# Mutating a nanobody against a bacterial DUF4364 family protein

The target is a bacterial protein of the DUF4364 family, and the sequence used may be a single domain of it. The site is a largely helical surface flanked by loops, mixing charged and hydrophobic side chains. The binder is a 112-residue nanobody (VHH). Nothing here has been made or assayed: all structures and binding outcomes are computed.

Target sequence: MAKDSMVLCGANSYEEKYYLGESFRSLPQSVQDELKIMCVLFVHDVGGIFLIEYDAEGKLQFKTEAAEGDYTYDEIGAALKVKELQRKKEGLMRSLELYYQVVIDGAREIHV

Starting nanobody: EVQLVESGGGLVQAGGSLRLSCVASGIDDGSLFMAWYRQPPGNERDWVATIFFDKTVYADSVKGRFTVSRDNAKNTLYLQMNSLEPEDTATYYCWDRVFKIWGQGTLVTVSS

Modelled complex:
């Protein structure tokens, strides 16, 4: 019954899979491609599972997870890489937060 | 850090065309939510056009004559202005909705 989060995209290094939230297939293809490259390269570098999702307030959160028993997973390194990615992609992430408000939630109009 | 610089303004006769540019600097990743505004001499700043991801919206007064576009590789926003009228005389500003910053403006003068 969780209604407070919505997955934008993610990647799982154990399954070698990428996921894009169904509501975001309306994004321009170039943006969808950028999200895929970003997520896939992250887990290739870091391992584990990587998710980008909207919280209840419509803000994007980056989440990382390792499978139980994955002794190769560097949690401190992963956290540092998340912060670096957030900085490098700030324009895209904040634009996607506004996209959510305008397109998904309908709370804002484009021209404002 | 983030700065917007407009260019391309000048003096043009009615019926002519100009292309304005807005270059963003000081960021690794550009915004996908930007707009053009204009301020006629002695008047308030008026909305002209918005670009939001792959969508564009125009003020009625410029619809069909002006086209907004973006080059993401150059972090540059464009405004192509055709069929210019004396009433289009104004200082033109770009606005980044994500970073909430204005450019310094570029003056367009349309003579009759």
């Amino acid at each position: 019954m969780a209604k407070d989060s919505m997955v934008l995209c993610g990647a799982n290094s154990y399954e070698e899979k990428y996921y894009l939230g169904e509501s975001f297939r309306s994004l321009p293809q170039s943006v969808q491609d950028e999200l895929k490259i970003m997520c896939v390269l992250f887990v290739h570098d870091v391992g584990g599972i990587f998710l980008i999702e909207y919280d209840a307030e419509g803000k994007l959160q980056f989440k990382t997870e390792a499978a139980e028993g994955d002794y190769t997973y560097d949690e401190i390194g992963a956290a540092l890489k998340v912060k670096e990615l957030q900085r490098k992609k700030e324009g895209l992430m904040r634009s996607l937060e506004l996209y959510y408000q305008v397109v998904i939630d309908g709370a804002r109009e484009i021209h404002v | 850090e983030v700065q917007l610089v407009e260019s391309g303004g000048g003096l043009v006769q009615a019926g002519g065309s100009l292309r304005l540019s807005c270059v963003a600097s000081g960021i690794d990743d550009g915004s996908l939510f930007m707009a053009w505004y204009r301020q006629p001499p002695g008047n308030e700043r008026d909305w002209v056009a918005t670009i939001f991801f792959d969508k564009t919206v125009y003020a009625d007064s410029v619809k069909g004559r002006f086209t907004v576009s973006r080059d993401n590789a150059k972090n540059t926003l464009y405004l192509q202005m055709n069929s210019l009228e004396p009433e289009d005389t104004a200082t033109y500003y770009c606005w980044d909705r994500v970073f909430k910053i204005w450019g310094q403006g570029t003056l367009v003068t349309v003579s009759s």

Numbering runs sequentially along each chain, without an antibody scheme. In the starting model, the binder's CDR1 meets the target's charged residues, including Glu34, Arg87 and Lys89. CDR2 covers a hydrophobic stretch from Pro28 across Tyr99 to Ile110, and CDR3 lies along the helix at Glu90 to Ser95. Each candidate mutates the parent sequence, meaning the best design so far, and is compared with it.

## F99M

Predicted binding deteriorates sharply after F99M. In CDR3, the binder's Phe99 lies against target Glu90 and Gly91, whereas methionine only grazes Glu90 and Arg94. Glycine leaves the helix backbone exposed, and a flat ring probably covers it better than a flexible chain does.

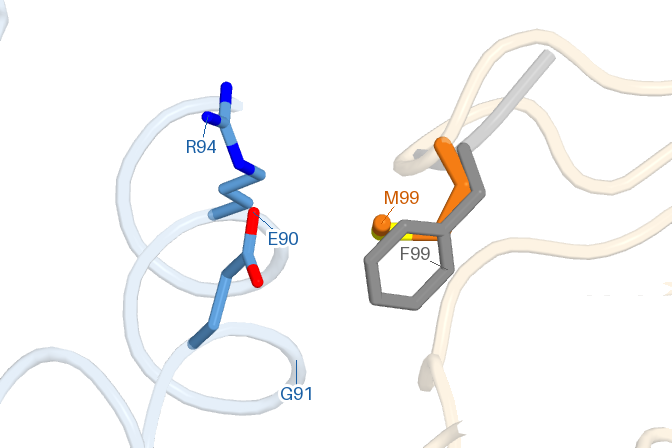
F99M beside target Glu90, Gly91 and Arg94, with the old side chain gray, the new one orange and target residues blue. Here and below, any dashes link polar atoms that lie close in one sampled model; the discussion ignores those that don't recur across predictions.

## F52L+F99I

The F52L+F99I variant is dropped, with much weaker predicted binding. In CDR2, binder Phe52 normally rests on target Leu98, Tyr99, Val102, Val103 and Ile110. With this ring and that of Phe99 both replaced by aliphatic groups, the complex cannot be modelled reliably, and the loss cannot be divided between the mutations.

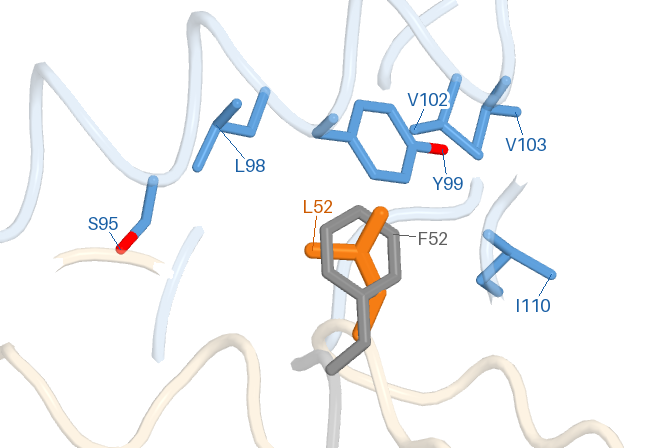
F52L with target Leu98, Tyr99, Val102, Val103 and Ile110.

## F52E

Following F52E, the modelled complex shows severely impaired binding. Glutamate finds no lasting partner on the hydrophobic patch, and neighboring binder Phe53 loses target Ser95 and Leu96. New CDR1 contacts with target Glu90 and Gly91 do not compensate. In this parent sequence, the ring at 52 appears to help seat CDR2.

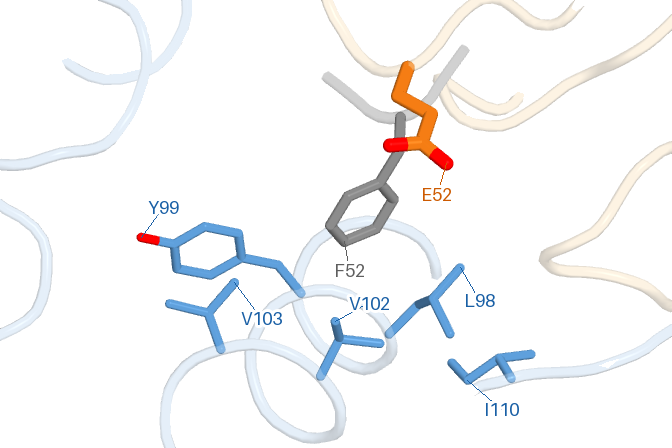
F52E with target Leu98, Tyr99, Val102, Val103 and Ile110.

## D29G+F52M

When D29G+F52M is introduced, predicted binding is greatly weakened. In CDR1, binder Asp29 sits near the similarly charged target Glu34, but it also touches Lys89 and hydrogen-bonds to the Leu92 backbone. Glycine removes that side chain while methionine replaces the Phe52 ring. No dependable binding geometry emerges, and either change could be responsible.

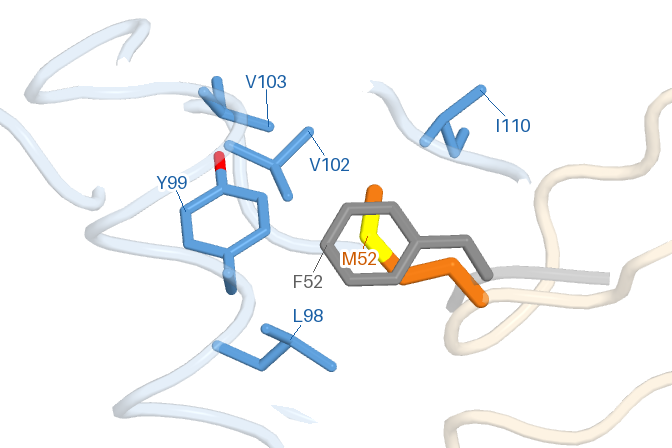
F52M with target Leu98, Tyr99, Val102, Val103 and Ile110.

## F53Y

In the F53Y variant, computed binding is weaker than in the parent sequence. Binder Phe53, in CDR2, nestles among target Leu27, Pro28, Val31, Ser95, Leu96 and Tyr99. With tyrosine, the nanobody docks differently and the ring merely brushes Val102. The mostly nonpolar pocket may have neither room nor a partner for a hydroxyl.

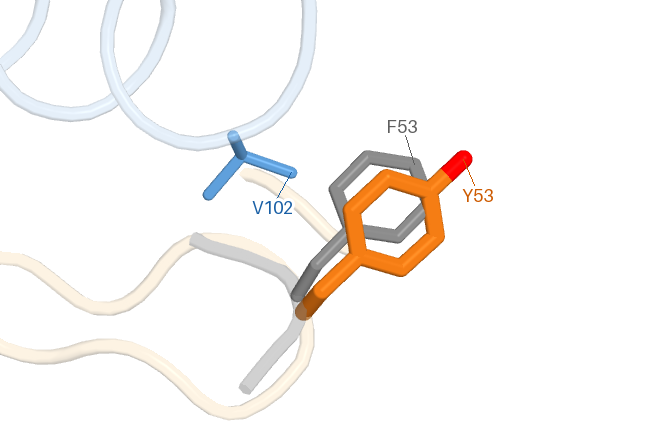
F53Y near target Val102, with the old binder laid onto the new pose.

## L32F+D54T

The predicted outcome for L32F+D54T is a large loss. Binder Leu32, in CDR1, touches target Ser95 and makes a backbone hydrogen bond with it, while Asp54, in CDR2, leans on target Pro28. The variant has no trustworthy placement. A bulkier residue at 32 might crowd the helix, but its effect is not isolated.

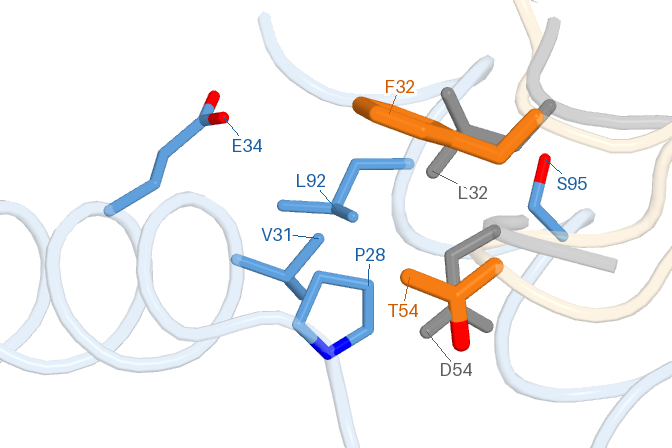
L32F+D54T with target Pro28, Val31, Glu34, Leu92 and Ser95.

## F33P+D54G

Modelled binding deteriorates markedly after F33P+D54G. The mutations remove the contact of binder Phe33, in CDR1, with target Leu98 and Ile110, along with the Asp54 side chain beside target Pro28. Proline restricts a backbone and glycine loosens it, so altered loop shapes may explain why the docking becomes uncertain.

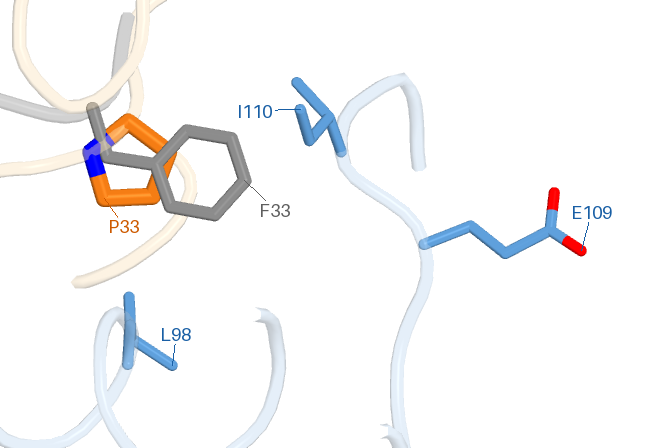
F33P with target Leu98, Glu109 and Ile110, the variant laid onto the earlier design's pose.

## D28E+D29E

The D28E+D29E variant brings no predicted gain or loss, and the parent sequence stays. Binder Glu28 keeps the salt bridge that Asp28 makes with target Arg87 and also reaches Lys88. Binder Glu29 gains a salt bridge with Lys89, but gives up the hydrogen bond to Leu92 and remains near Glu34. These trades plausibly cancel.

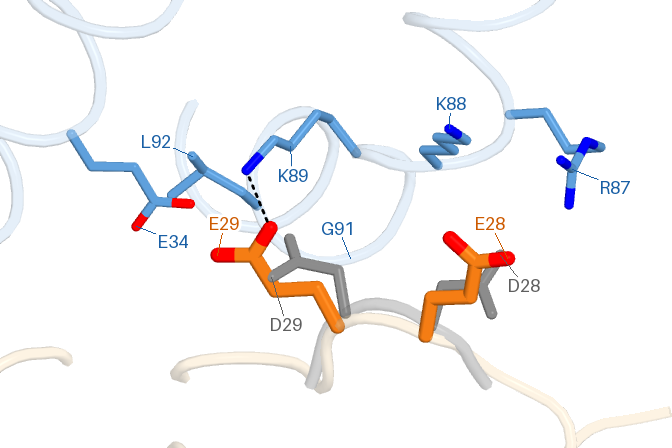
D28E+D29E with target Glu34, Arg87, Lys88, Lys89 and Leu92.

## D28G+T50F

Following D28G+T50F, the complex shows heavily impaired predicted binding. Glycine cannot form the salt bridge between binder Asp28 and target Arg87. In CDR2, a large ring replaces Thr50, which only skims target Ile110 and His111. Lost charge pairing or crowding could contribute, but the model is too uncertain to tell.

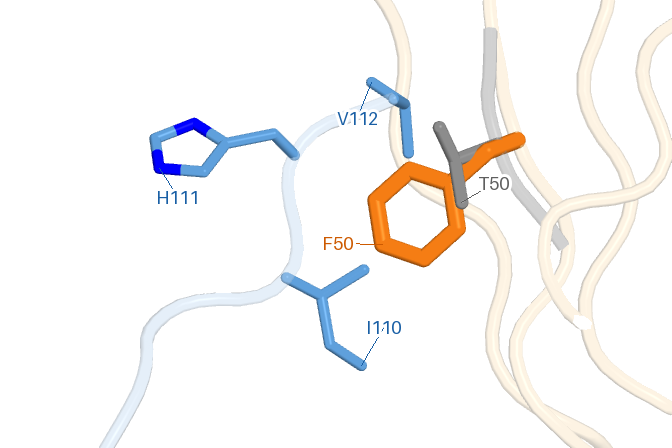
T50F with target Ile110, His111 and Val112.

## F52E+V57A

When F52E+V57A is introduced, computed binding is weakened. Binder Glu52 again leaves the hydrophobic patch, Phe53 loses target Ser95, and CDR1 picks up Glu90 and Gly91. Alanine gives up the faint contact of Val57, in CDR2, with target Ile110. The contacts do not clearly explain why the loss is milder than with F52E alone.

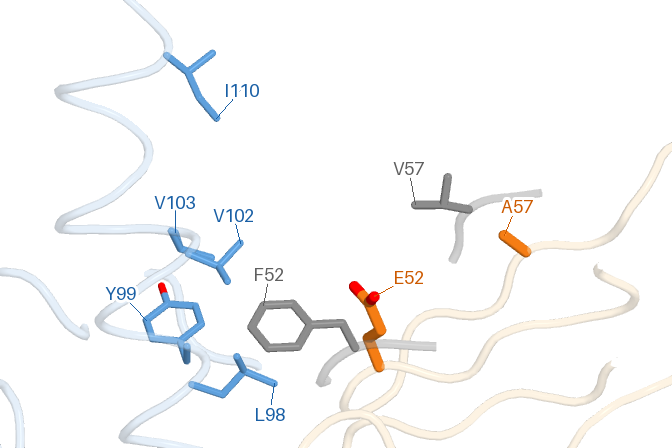
F52E+V57A with target Leu98, Tyr99, Val102, Val103 and Ile110.

## T50F+F53T

In the T50F+F53T variant, predicted binding is far weaker than in the parent sequence, and no arrangement is convincing. Threonine is probably too small and polar to fill the pocket that binder Phe53 occupies between target Pro28 and Tyr99. The added bulk at 50 may also matter.

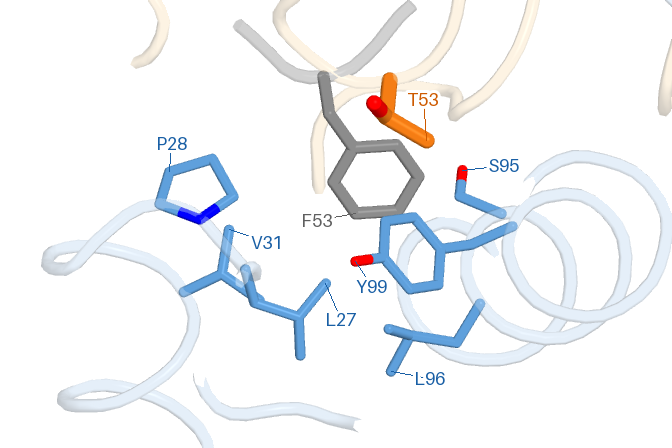
F53T with target Leu27, Pro28, Val31, Ser95, Leu96 and Tyr99, the variant laid onto the earlier design's pose.

## D54T+V98W

The computed outcome for D54T+V98W is a steep loss. Binder Val98, in CDR3, fits against target Arg94 and Ser95 and makes a backbone hydrogen bond with Arg94. Tryptophan may be too large here, although the new contacts are unresolved and D54T, beside target Pro28, also appears in an earlier losing pair.

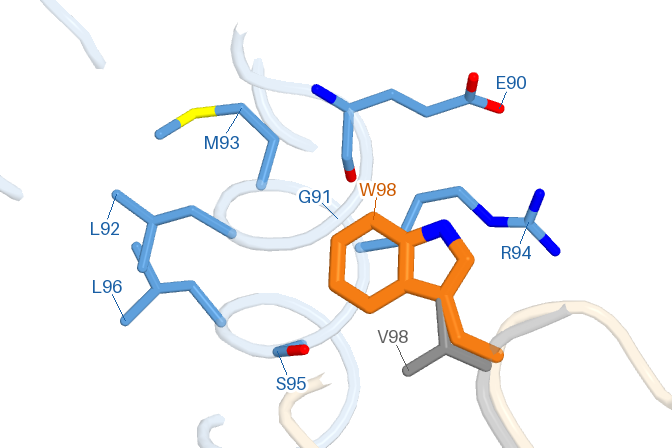
V98W along target Glu90 to Leu96, the variant laid onto the earlier design's pose.

## D54I+R97N

Predicted binding deteriorates greatly after D54I+R97N. Asparagine removes the positive charge that binder Arg97, in CDR3, holds near target Arg108, and isoleucine offers a nonpolar surface to target Pro28. Both look chemically reasonable, yet the complex has no reliable geometry. The parent's contacts do not explain this result.

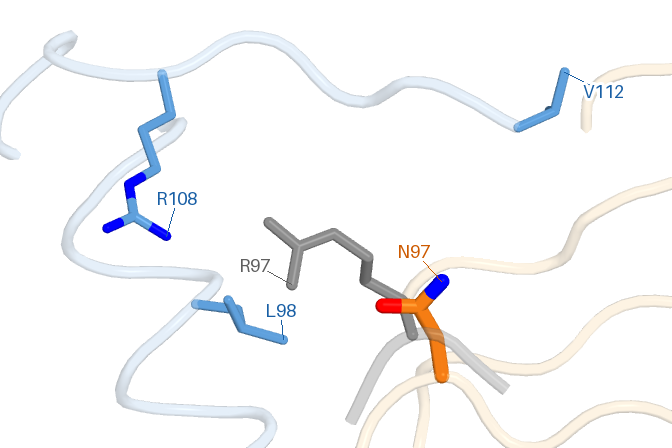
R97N with target Leu98, Arg108 and Val112.

## D29G+F52L

The D29G+F52L variant is dropped because its predicted binding is weaker. Binder Leu52 retains target Tyr99, Val102 and Ile110 but misses Leu98 and Val103. Gly29 makes no consistent contact, and binder Leu32 and Val98 both stop pressing against target Ser95. The pair seems to loosen the fit along the helix.

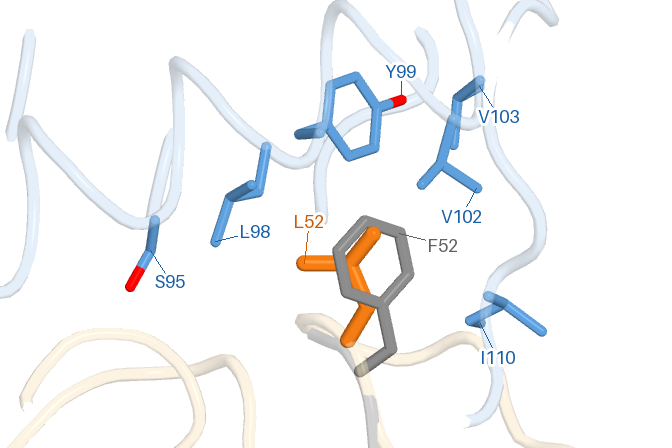
F52L with target Ser95, Leu98, Tyr99, Val102, Val103 and Ile110.

## G30R

Following G30R, the complex shows greatly improved predicted binding. Binder Gly30, in CDR1, scarcely reaches target Gly91 and Leu92, whereas arginine forms a salt bridge with Glu34. Binder Asp29 no longer sits near Glu34, and now touches Gly91 and hydrogen-bonds to its backbone. The gain probably comes from replacing repulsion with attraction and seating the loop more closely. G30R is carried forward as the new parent sequence.

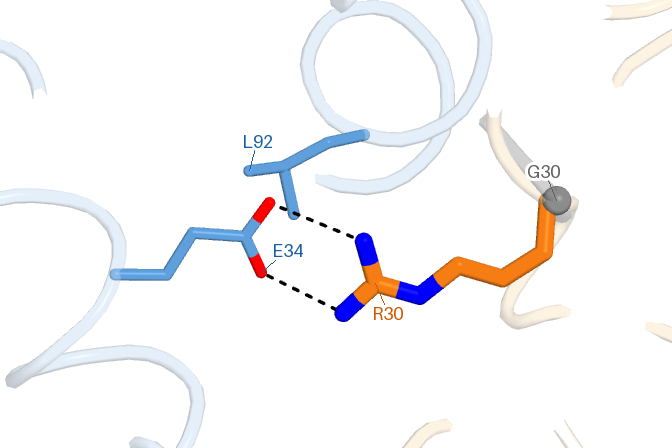
G30R with target Glu34 and Leu92.

## D54L+F99H

When D54L+F99H is introduced into this parent sequence, expected binding is sharply weakened, leaving the nanobody's position unclear. Binder Phe99 now covers target Arg94 as well as Glu90 and Gly91, and the smaller, more polar histidine may do this poorly. Replacing Asp54 beside target Pro28 could also contribute.

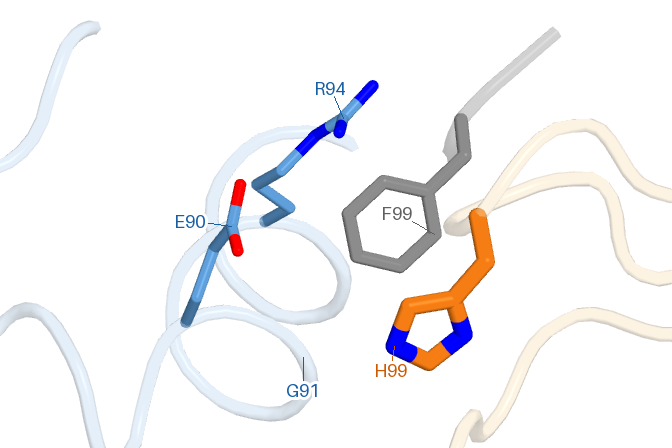
F99H with target Glu90, Gly91 and Arg94.

## T50I+F52D

In the T50I+F52D variant, predicted binding is stronger than in the parent sequence. Binder Thr50 had touched target Ile110, and Phe52 had covered Tyr99, Val102, Val103 and Ile110, yet neither replacement holds a stable contact. Binder Phe33 also leaves target Ile110, Trp47 leaves His111 and Phe53 leaves Ser95.

In exchange, binder Asp28 gains target Lys88, Leu32 gains Leu92 and Phe33 gains Ser95. The interface seems to lean toward CDR1, and Arg30 may be what makes the ring at 52 dispensable, though that is untested. Neither mutation can take the credit alone, and both are carried forward.

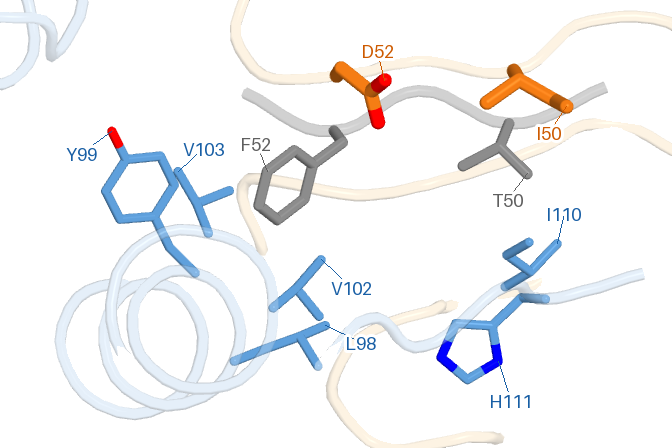
T50I+F52D with target Tyr99, Val102, Val103, Ile110 and His111.

## F99S

The predicted outcome for F99S is a large loss, with no credible docking arrangement. Serine is likely too short to cover target Glu90, Gly91 and Arg94 as binder Phe99 does. Together with the methionine result, this suggests that the helix favors a broad, nonpolar ring.

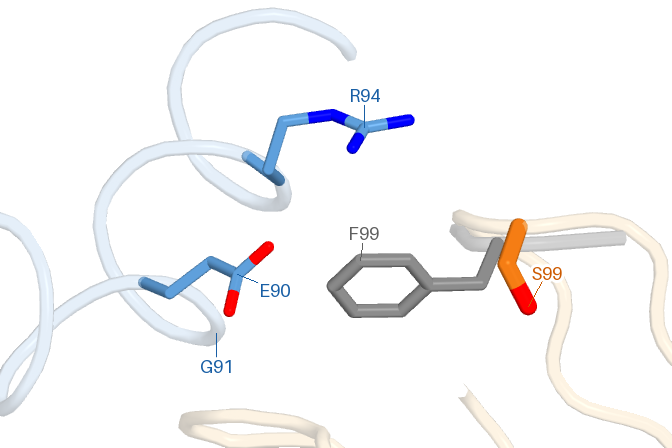
F99S with target Glu90, Gly91 and Arg94, the variant laid onto the earlier design's pose.

## The resulting design

The best design carries G30R+T50I+F52D. Its interface is modelled with confidence, and its predicted binding is far stronger than that of the starting nanobody.

Final nanobody: EVQLVESGGGLVQAGGSLRLSCVASGIDDRSLFMAWYRQPPGNERDWVAIIDFDKTVYADSVKGRFTVSRDNAKNTLYLQMNSLEPEDTATYYCWDRVFKIWGQGTLVTVSS

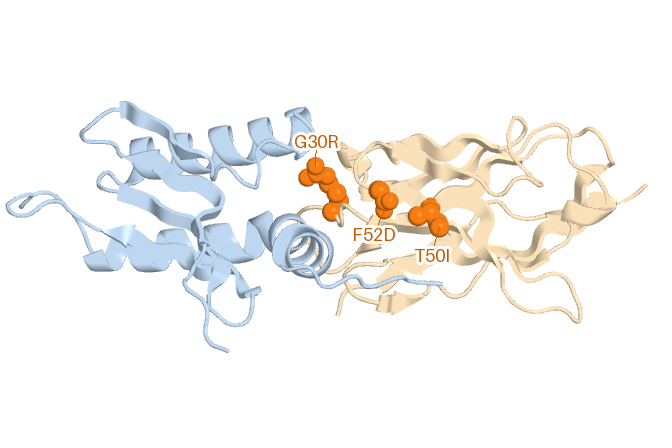
The whole final complex, with the target pale blue, the binder pale orange and side chains that differ from the start as orange spheres.

## What this target wants from a binder

The predictions favor a CDR1 that complements the target's charges and follows its helix. The clearest gain comes from arginine at binder position 30, paired with target Glu34. Beside it, Asp29 hydrogen-bonds to the Gly91 and Leu92 backbone and Asp28 rests against Lys88; glutamates at both positions are tolerated in the starting design. Binder Leu32, Phe33 and Val98 gather around target Ser95, and framework Tyr37 contacts the terminal Val112.

The models also favor two phenylalanines: binder Phe53 among target Leu27, Pro28, Val31 and Tyr99, and binder Phe99 over Glu90, Gly91 and Arg94. Every candidate replacing either fares worse, including single mutations, so added polarity and smaller side chains are best avoided there. Position 52 depends on context, since losing its ring accompanies predicted losses in the starting design but a gain when aspartate arrives with Ile50 alongside Arg30.

Replacing Asp54 or Arg97, placing glycine at 28 or 29 or proline at 33, and adding large rings at 32, 50 or 98 all accompany weaker predicted binding. These changes are tried only in pairs, so the case against each is tentative.